User: The target is an MmcQ-like protein from Actinomycetes: MTPQELSECALELPGTLDDEAFGPGATVFKVEGKVFAILQDETDSQPAQVTLKCAPDLALHLRDQYPAVGPGYHVNKRHWNTVVLDSTIPSPEVREMVEHSWDRVVAGMTKAARDRLTLQRG

The starting design is a 67-residue minibinder: QRPYRLTPAQRALVLVYLELAFEDGDDVENYFSIRDEIIRDYPRQAAEIRQLFDGGAGRFLELLRRR

In silico complex, binder last:
Amino acid sequence: MTPQELSECALELPGTLDDEAFGPGATVFKVEGKVFAILQDETDSQPAQVTLKCAPDLALHLRDQYPAVGPGYHVNKRHWNTVVLDSTIPSPEVREMVEHSWDRVVAGMTKAARDRLTLQRG
Amino acid sequence: QRPYRLTPAQRALVLVYLELAFEDGDDVENYFSIRDEIIRDYPRQAAEIRQLFDGGAGRFLELLRRR
């Protein structure tokens, strides 16, 4: 999965807005003001990567299953993974990780926030 | 010779990491370990990053106490 395809996948999720105010090479995806994905473009020394929220047990499982999955970069490593977008993970599985992050963030919202999300209707 | 401050874009991204450290923090050790990890990437701006994280620490400790 390319960074562009990841961005498109994230933006298809209900209520998702992207924010590029973080300078060149970083995009933050939010739902109801809560971050669920941080996409960082490739650099001279590293491929592109995305940081995603994940259930703690699943996060450890994914790190064990995929060399491209590691502890969340600059976030709580119990709740977040960073996925290197080096095409070693099948695109459908990366899509599932993005959707899981969105689900985790939405599940933690108040009823009022979830109701606003329903009213916005993606 | 350059100022030892985060650029506005860098500061905005550090503030995202700070908010996530707040919301998803398990304990005070995790909160400050994230601060220290960010400082390793921005060692010249360490004072600014400490000011941001230490300024939030009182509110973070209050939220932990209420849990």

How does it sit on the target?

Reply: All structures and outcomes here are computed predictions of binding, with nothing measured. Along the binder's first helix, Ala9, Ala12, Leu13 and Val16 gather around target Phe22. Binder Tyr17 lies against target Ile38, His74 and Val75, and binder Leu20 against target Val35, Val75 and Trp80. The binder's Glu23, Asp24 and Asp26 then pair with target Lys34, Lys53 and Arg78, respectively, while its second helix follows the target loop from Tyr73 to Lys77.

User: Each step is compared with the parent sequence, the best design so far. What does the binder replacement G25A do?

Reply: It ranks better and joins the parent sequence. Like glycine, alanine in this loop only grazes target Asn76. Binder Asn30 now hydrogen-bonds to that asparagine instead of resting against it, while binder Asp26 loses its bond to target His79. Alanine may help by making the loop less flexible.

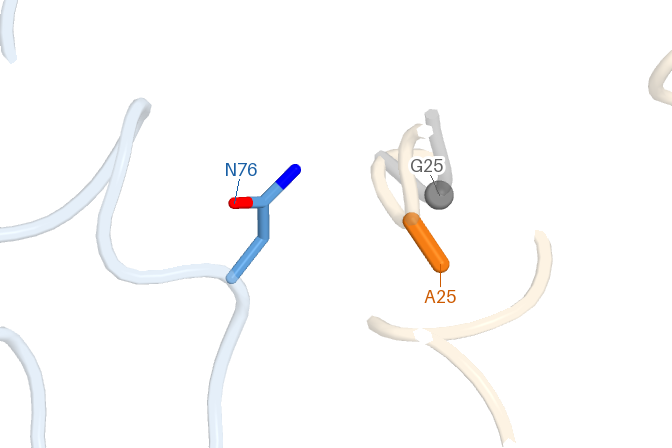
G25A beside target Asn76, with the old side chain in gray, the new one in orange and target residues in blue. Dashes in these pictures mark polar contacts in a single prediction; the text follows the consensus of the predictions, so the two can differ.

User: What about E37Q, in the second helix?

Reply: This replacement ranks worse. Binder Glu37 lies against target His74, hydrogen-bonds to its backbone and side chain, and forms a salt bridge with target Lys77. Glutamine manages only a hydrogen bond to that lysine. Since the shapes are similar, the negative charge probably matters.

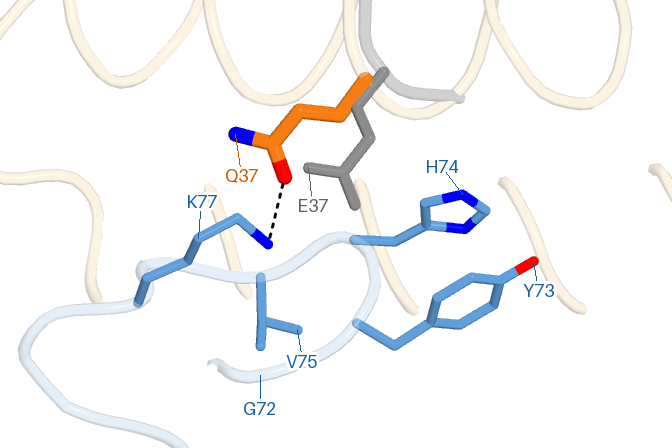
E37Q with target Tyr73, His74, Val75 and Lys77.

User: How do L20F, D26N and I38L fare together?

Reply: They rank far worse. No reliable placement of the binder emerges, so the new contacts are unknown. In the parent sequence, these positions meet the target's patch around Val75, its Arg78 and its His74, respectively, so several anchors may be disturbed.

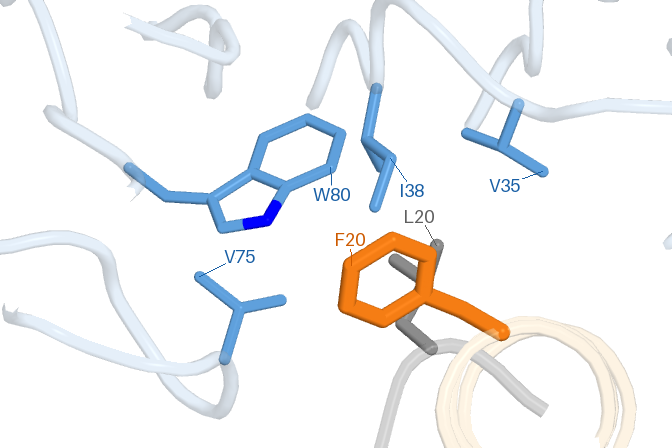
L20F with target Val35, Ile38, Val75 and Trp80.

User: And D26Y alone?

Reply: It underperforms in silico. From the binder's loop, Asp26 makes a salt bridge with target Arg78 and a hydrogen bond with target Asn76. Tyrosine merely leans on the arginine, and binder Asn30 also loses its bond to target Asn76. An aromatic ring seems a poor substitute for the charge pair.

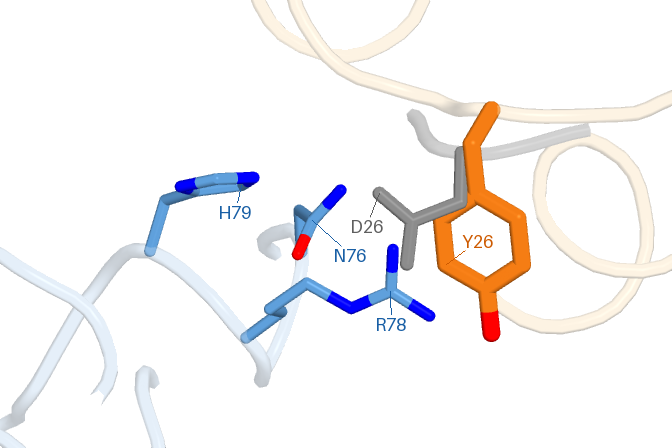
D26Y near target Asn76, Arg78 and His79.

User: What happens with L13V, D26E and I34L?

Reply: The combination is predicted to be strongly deleterious. Binder Glu26 keeps the salt bridge to target Arg78 but moves its hydrogen bond from target Asn76 to His79. Binder Val13 and Leu34 still meet target Phe22 and Val75, respectively. These modest changes do not explain so large a drop.

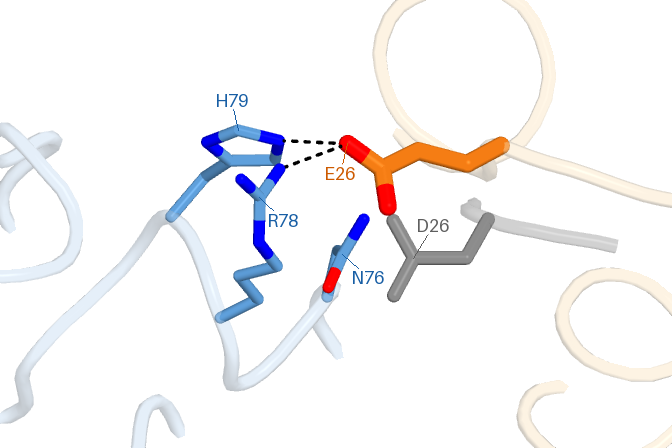
D26E near target Asn76, Arg78 and His79.

User: How about V16L, L20Y and A25S?

Reply: This step ranks far worse. Binder Leu16 reaches beyond target Phe22 to Val28 and Ile38, binder Tyr20 adds hydrogen bonds to the target backbone at Val35 and Asn76, and binder Ser25 stays peripheral. However, binder Glu23 switches from target Lys34 to Lys53, and binder Asp24 loses its backbone hydrogen bond with target Asn76. The larger side chains may push the helix out of position.

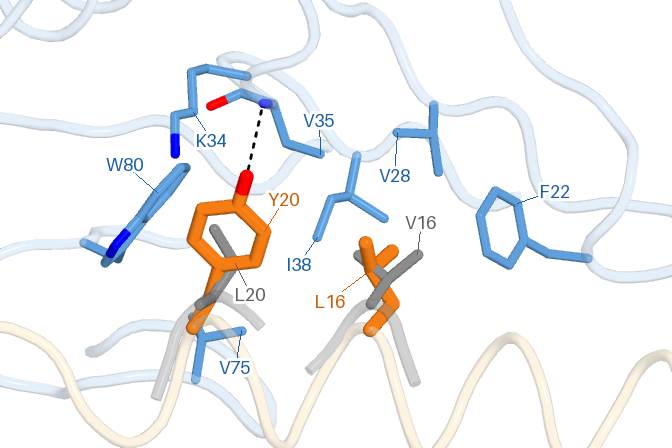
L20Y and V16L among target Phe22, Val28, Val35, Ile38, Val75 and Trp80.

User: What does L20F do by itself?

Reply: It underperforms by a wide margin in silico. Phenylalanine retains leucine's contacts with target Val35, Val75 and Trp80 and adds target Ile38. No lost contact explains the result, but the rigid ring may fit this hydrophobic patch poorly. It could also account for much of the drop in the earlier combination containing L20F.

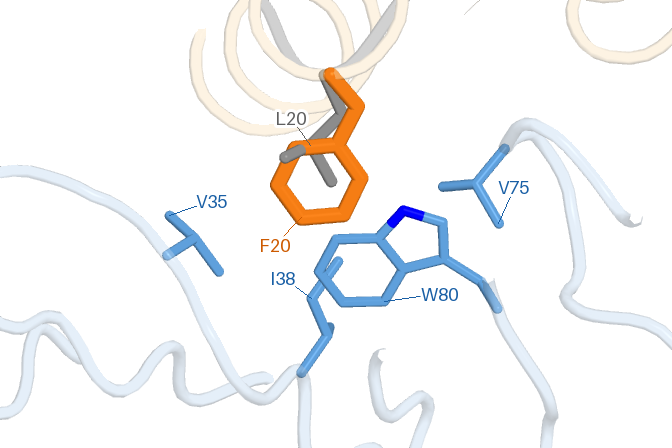
L20F against target Val35, Ile38, Val75 and Trp80.

User: And L13N, D24E and I38W?

Reply: Together they rank far worse. Polar Asn13 on the binder largely gives up leucine's contact with target Phe22. Binder Glu24 retains target Lys53 and Trp80 but loses the backbone bond with target Asn76. Binder Trp38 still lies on target His74, although binder Glu37 loses a hydrogen bond to that histidine. Any of these could contribute.

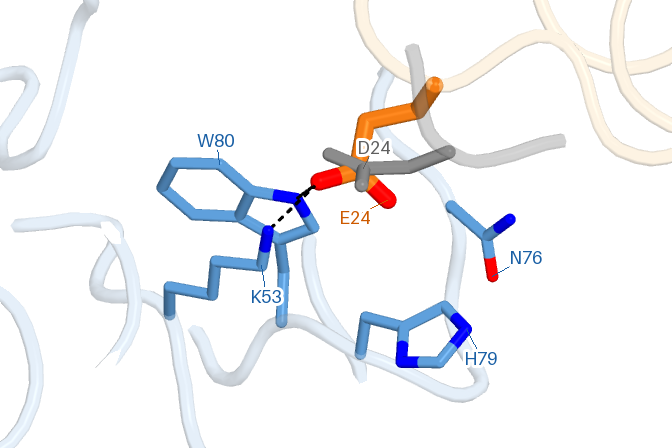
D24E with target Lys53, Asn76, His79 and Trp80.

User: What comes of A9Y, L20I and I34Y?

Reply: The prediction is strongly deleterious. Binder Tyr9 spreads across target Ala21, Phe22 and Gly23, and binder Tyr34 adds target Asn76 to its contact with Val75. Binder Ile20, meanwhile, loses target Val75. Wider coverage may not compensate for a poorer central fit, though the effects cannot be separated.

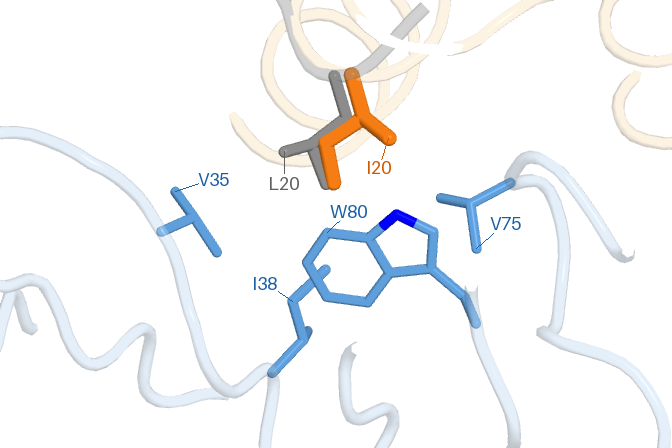
L20I against target Val35, Ile38, Val75 and Trp80.

User: How does E37H compare?

Reply: It ranks worse than the parent sequence. Histidine only brushes target His74 and Lys77, so glutamate's hydrogen bonds and salt bridge disappear. As with glutamine, this suggests the site prefers a carboxylate.

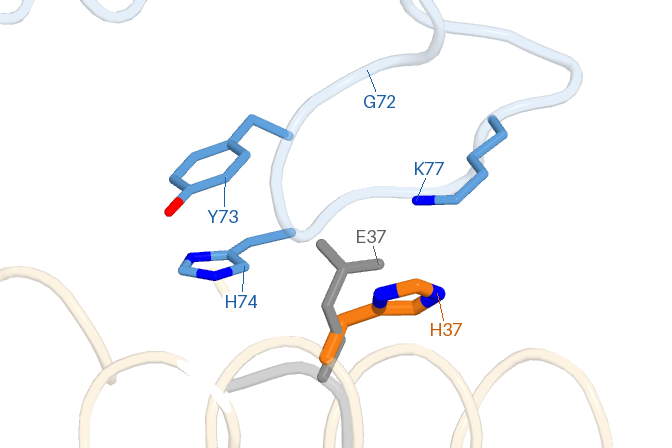
E37H beside target Gly72, Tyr73, His74 and Lys77.

User: And L13K?

Reply: That replacement is predicted to be deleterious. Lysine still lies against target Phe22, so the contacts alone give no explanation. A charged, flexible chain is plausibly a poorer partner for the aromatic ring than leucine.

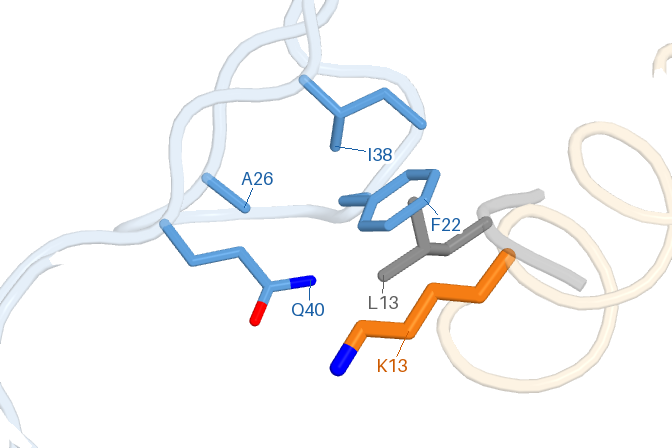
L13K with target Phe22, Ala26, Ile38 and Gln40.

User: What about L20K, I34M and I38F?

Reply: They rank far worse. The modelled complex is too uncertain to show new contacts. The original residues all make nonpolar contacts, and bringing lysine's charge to target Val35, Val75 and Trp80 is a likely cost, though it is not isolated here.

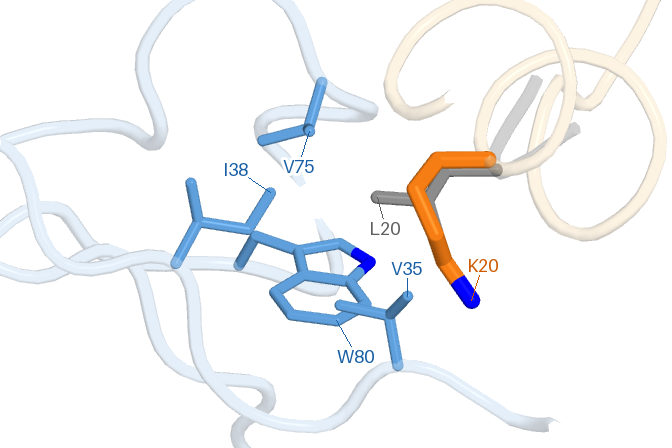
L20K with target Val35, Ile38, Val75 and Trp80.

User: How do T7S, A9G and D24E do?

Reply: This set underperforms in silico. Binder position 7 has no lasting target contact either way, and Gly9 lacks the methyl group that rests on target Phe22. Binder Glu24 keeps aspartate's partners and presses against target Trp80, while binder Leu20 loses target Val75. The longer acid may displace its neighbor on the helix.

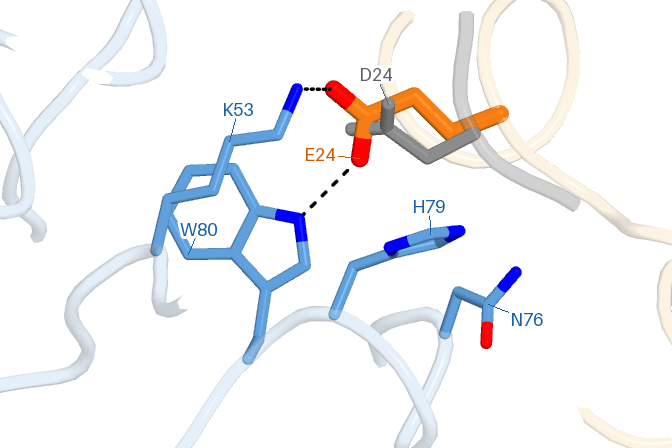
D24E beside target Lys53, Asn76, His79 and Trp80.

User: And A9G with D41S and R44L?

Reply: The step is predicted to be neutral, so the parent sequence stays. Binder Gly9 again only skims target Phe22, binder Ser41 preserves aspartate's hydrogen bonds to target Tyr73 and His74, and binder position 44 makes no persistent contact. Unless effects cancel, A9G is tolerated, which points toward D24E as the cost in the previous step.

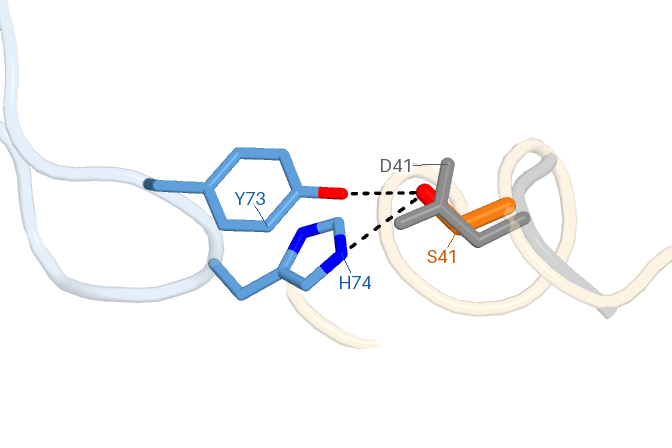
D41S with target Tyr73 and His74.

User: What do A12L, V16I and I38Y give?

Reply: They underperform heavily in silico. Alongside target Phe22, binder Leu12 gains target Ala21 and binder Ile16 gains target Val35, while binder Tyr38 stays on target His74. But binder Asp24 and Asp26 lose their bonds with target Asn76, and the salt bridge to target Arg78 breaks. Added bulk may lever the acidic stretch away.

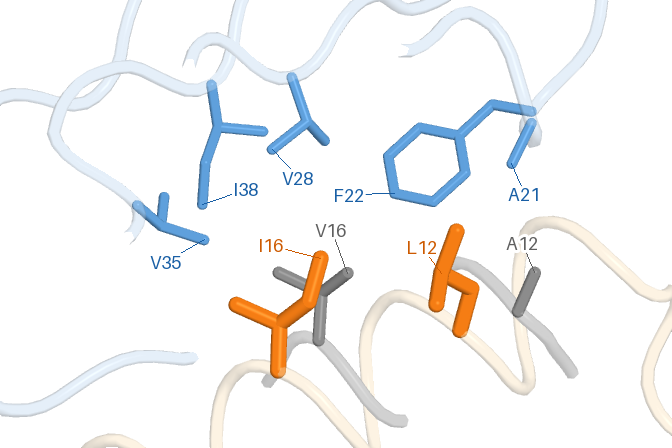
V16I and A12L among target Ala21, Phe22, Val28, Val35 and Ile38.

User: How about R2N, F22I and D41S?

Reply: This variant outperforms the parent sequence in silico, and all three replacements carry forward. Binder positions 2 and 22 have no stable target contact before or after. Binder Ser41 bonds to target His74 but drops aspartate's bond to target Tyr73. Elsewhere, binder Asp26 settles against target Arg78, and binder Ile34 against target Asn76. That closer fit may help, but no single replacement can take the credit.

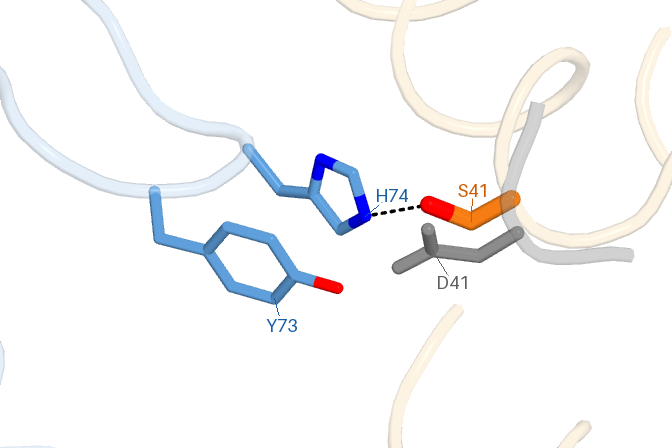
D41S beside target Tyr73 and His74.

User: From that parent sequence, what do D26L, E37K and I38M do?

Reply: They rank far worse. Binder Leu26 touches target Asn76 and Arg78 without aspartate's polar bonds. Binder Lys37 leaves target His74 and Lys77 for Tyr73, while binder Met38 remains on target His74. The salt bridge from binder Asp24 to target Lys53 also goes. Removing acids and adding a positive charge probably conflicts with this basic surface.

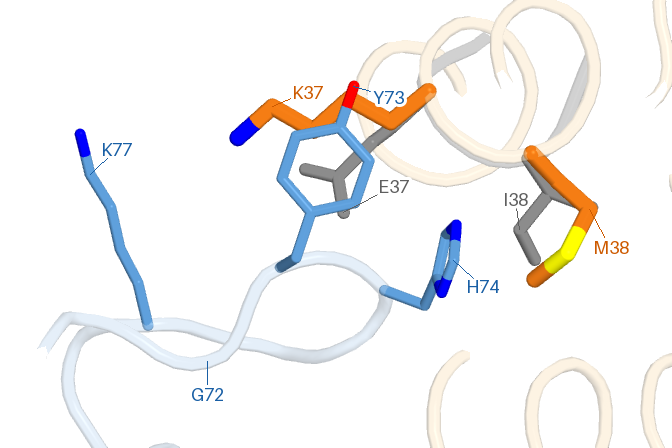
E37K and I38M with target Gly72, Tyr73, His74 and Lys77.

User: And V16D, E37S and I38H?

Reply: These are predicted to be strongly deleterious together. Binder Asp16 pairs with target Lys30 but sits near the like charge of target Asp19, and binder positions 12, 13 and 16 all lose target Phe22. Binder Ser37 keeps only a hydrogen bond to target His74, whose backbone now also bonds to binder His38. The new polar contacts apparently cannot repay the lost hydrophobic cluster and the lost bridge to target Lys77.

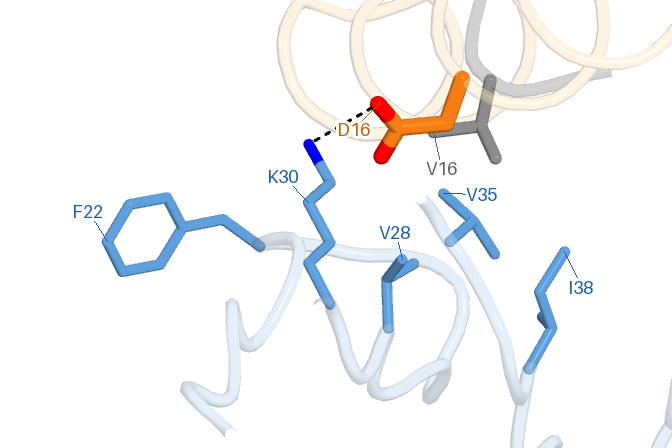
V16D among target Phe22, Val28, Lys30, Val35 and Ile38.

User: What about L13F, L20I and E37D?

Reply: The set ranks worse. Binder Asp37 and Ile20 keep their predecessors' partners, though perhaps with poorer geometry. Binder Phe13 moves from target Phe22 to Ala26, and binder Asp26 gains a bond to target His79 but sits less snugly on Arg78. Leaving target Phe22 is one plausible cost.

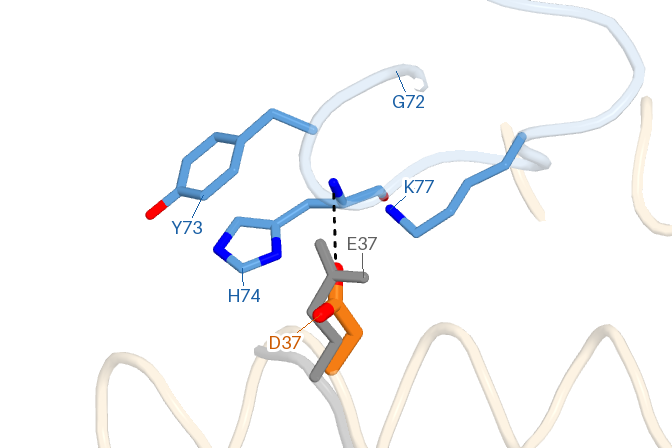
E37D beside target Gly72, Tyr73, His74 and Lys77.

User: Which design ranks best overall?

Reply: The one carrying R2N, F22I, G25A and D41S, which ranks far better than the start and has a confidently predicted interface: QNPYRLTPAQRALVLVYLELAIEDADDVENYFSIRDEIIRSYPRQAAEIRQLFDGGAGRFLELLRRR

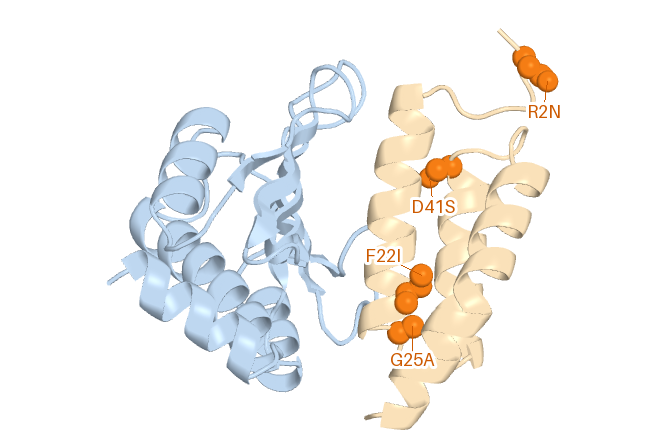
The whole final complex, with the target in pale blue, the binder in pale orange and the side chains that differ from the start as orange spheres.

User: What does this target want from a binder?

Reply: The predictions favor modestly sized aliphatic side chains on the binder's first helix: Leu13 and Val16 against target Phe22, and Leu20 against target Val35, Val75 and Trp80. Lysine at binder position 13 is enough to lower the ranking, and phenylalanine at 20 lowers it sharply. Binder Tyr17, Ile34 and Ile38 cover the target around His74 and Val75, although the tyrosine is never varied and the isoleucines change only in combinations.

They also favor acids facing the target's basic residues. The clearest cases are binder Asp26 at target Arg78 and binder Glu37 at target His74 and Lys77, with less direct support for binder Glu23 and Asp24 at target Lys34 and Lys53. Alanine is preferred to glycine at binder position 25, and serine appears acceptable at 41.

The predictions argue against putting charge or aromatic bulk at the aliphatic positions, and against removing the acids at 26 and 37. Extra contacts alone are a poor guide, since several variants that gain them rank far worse.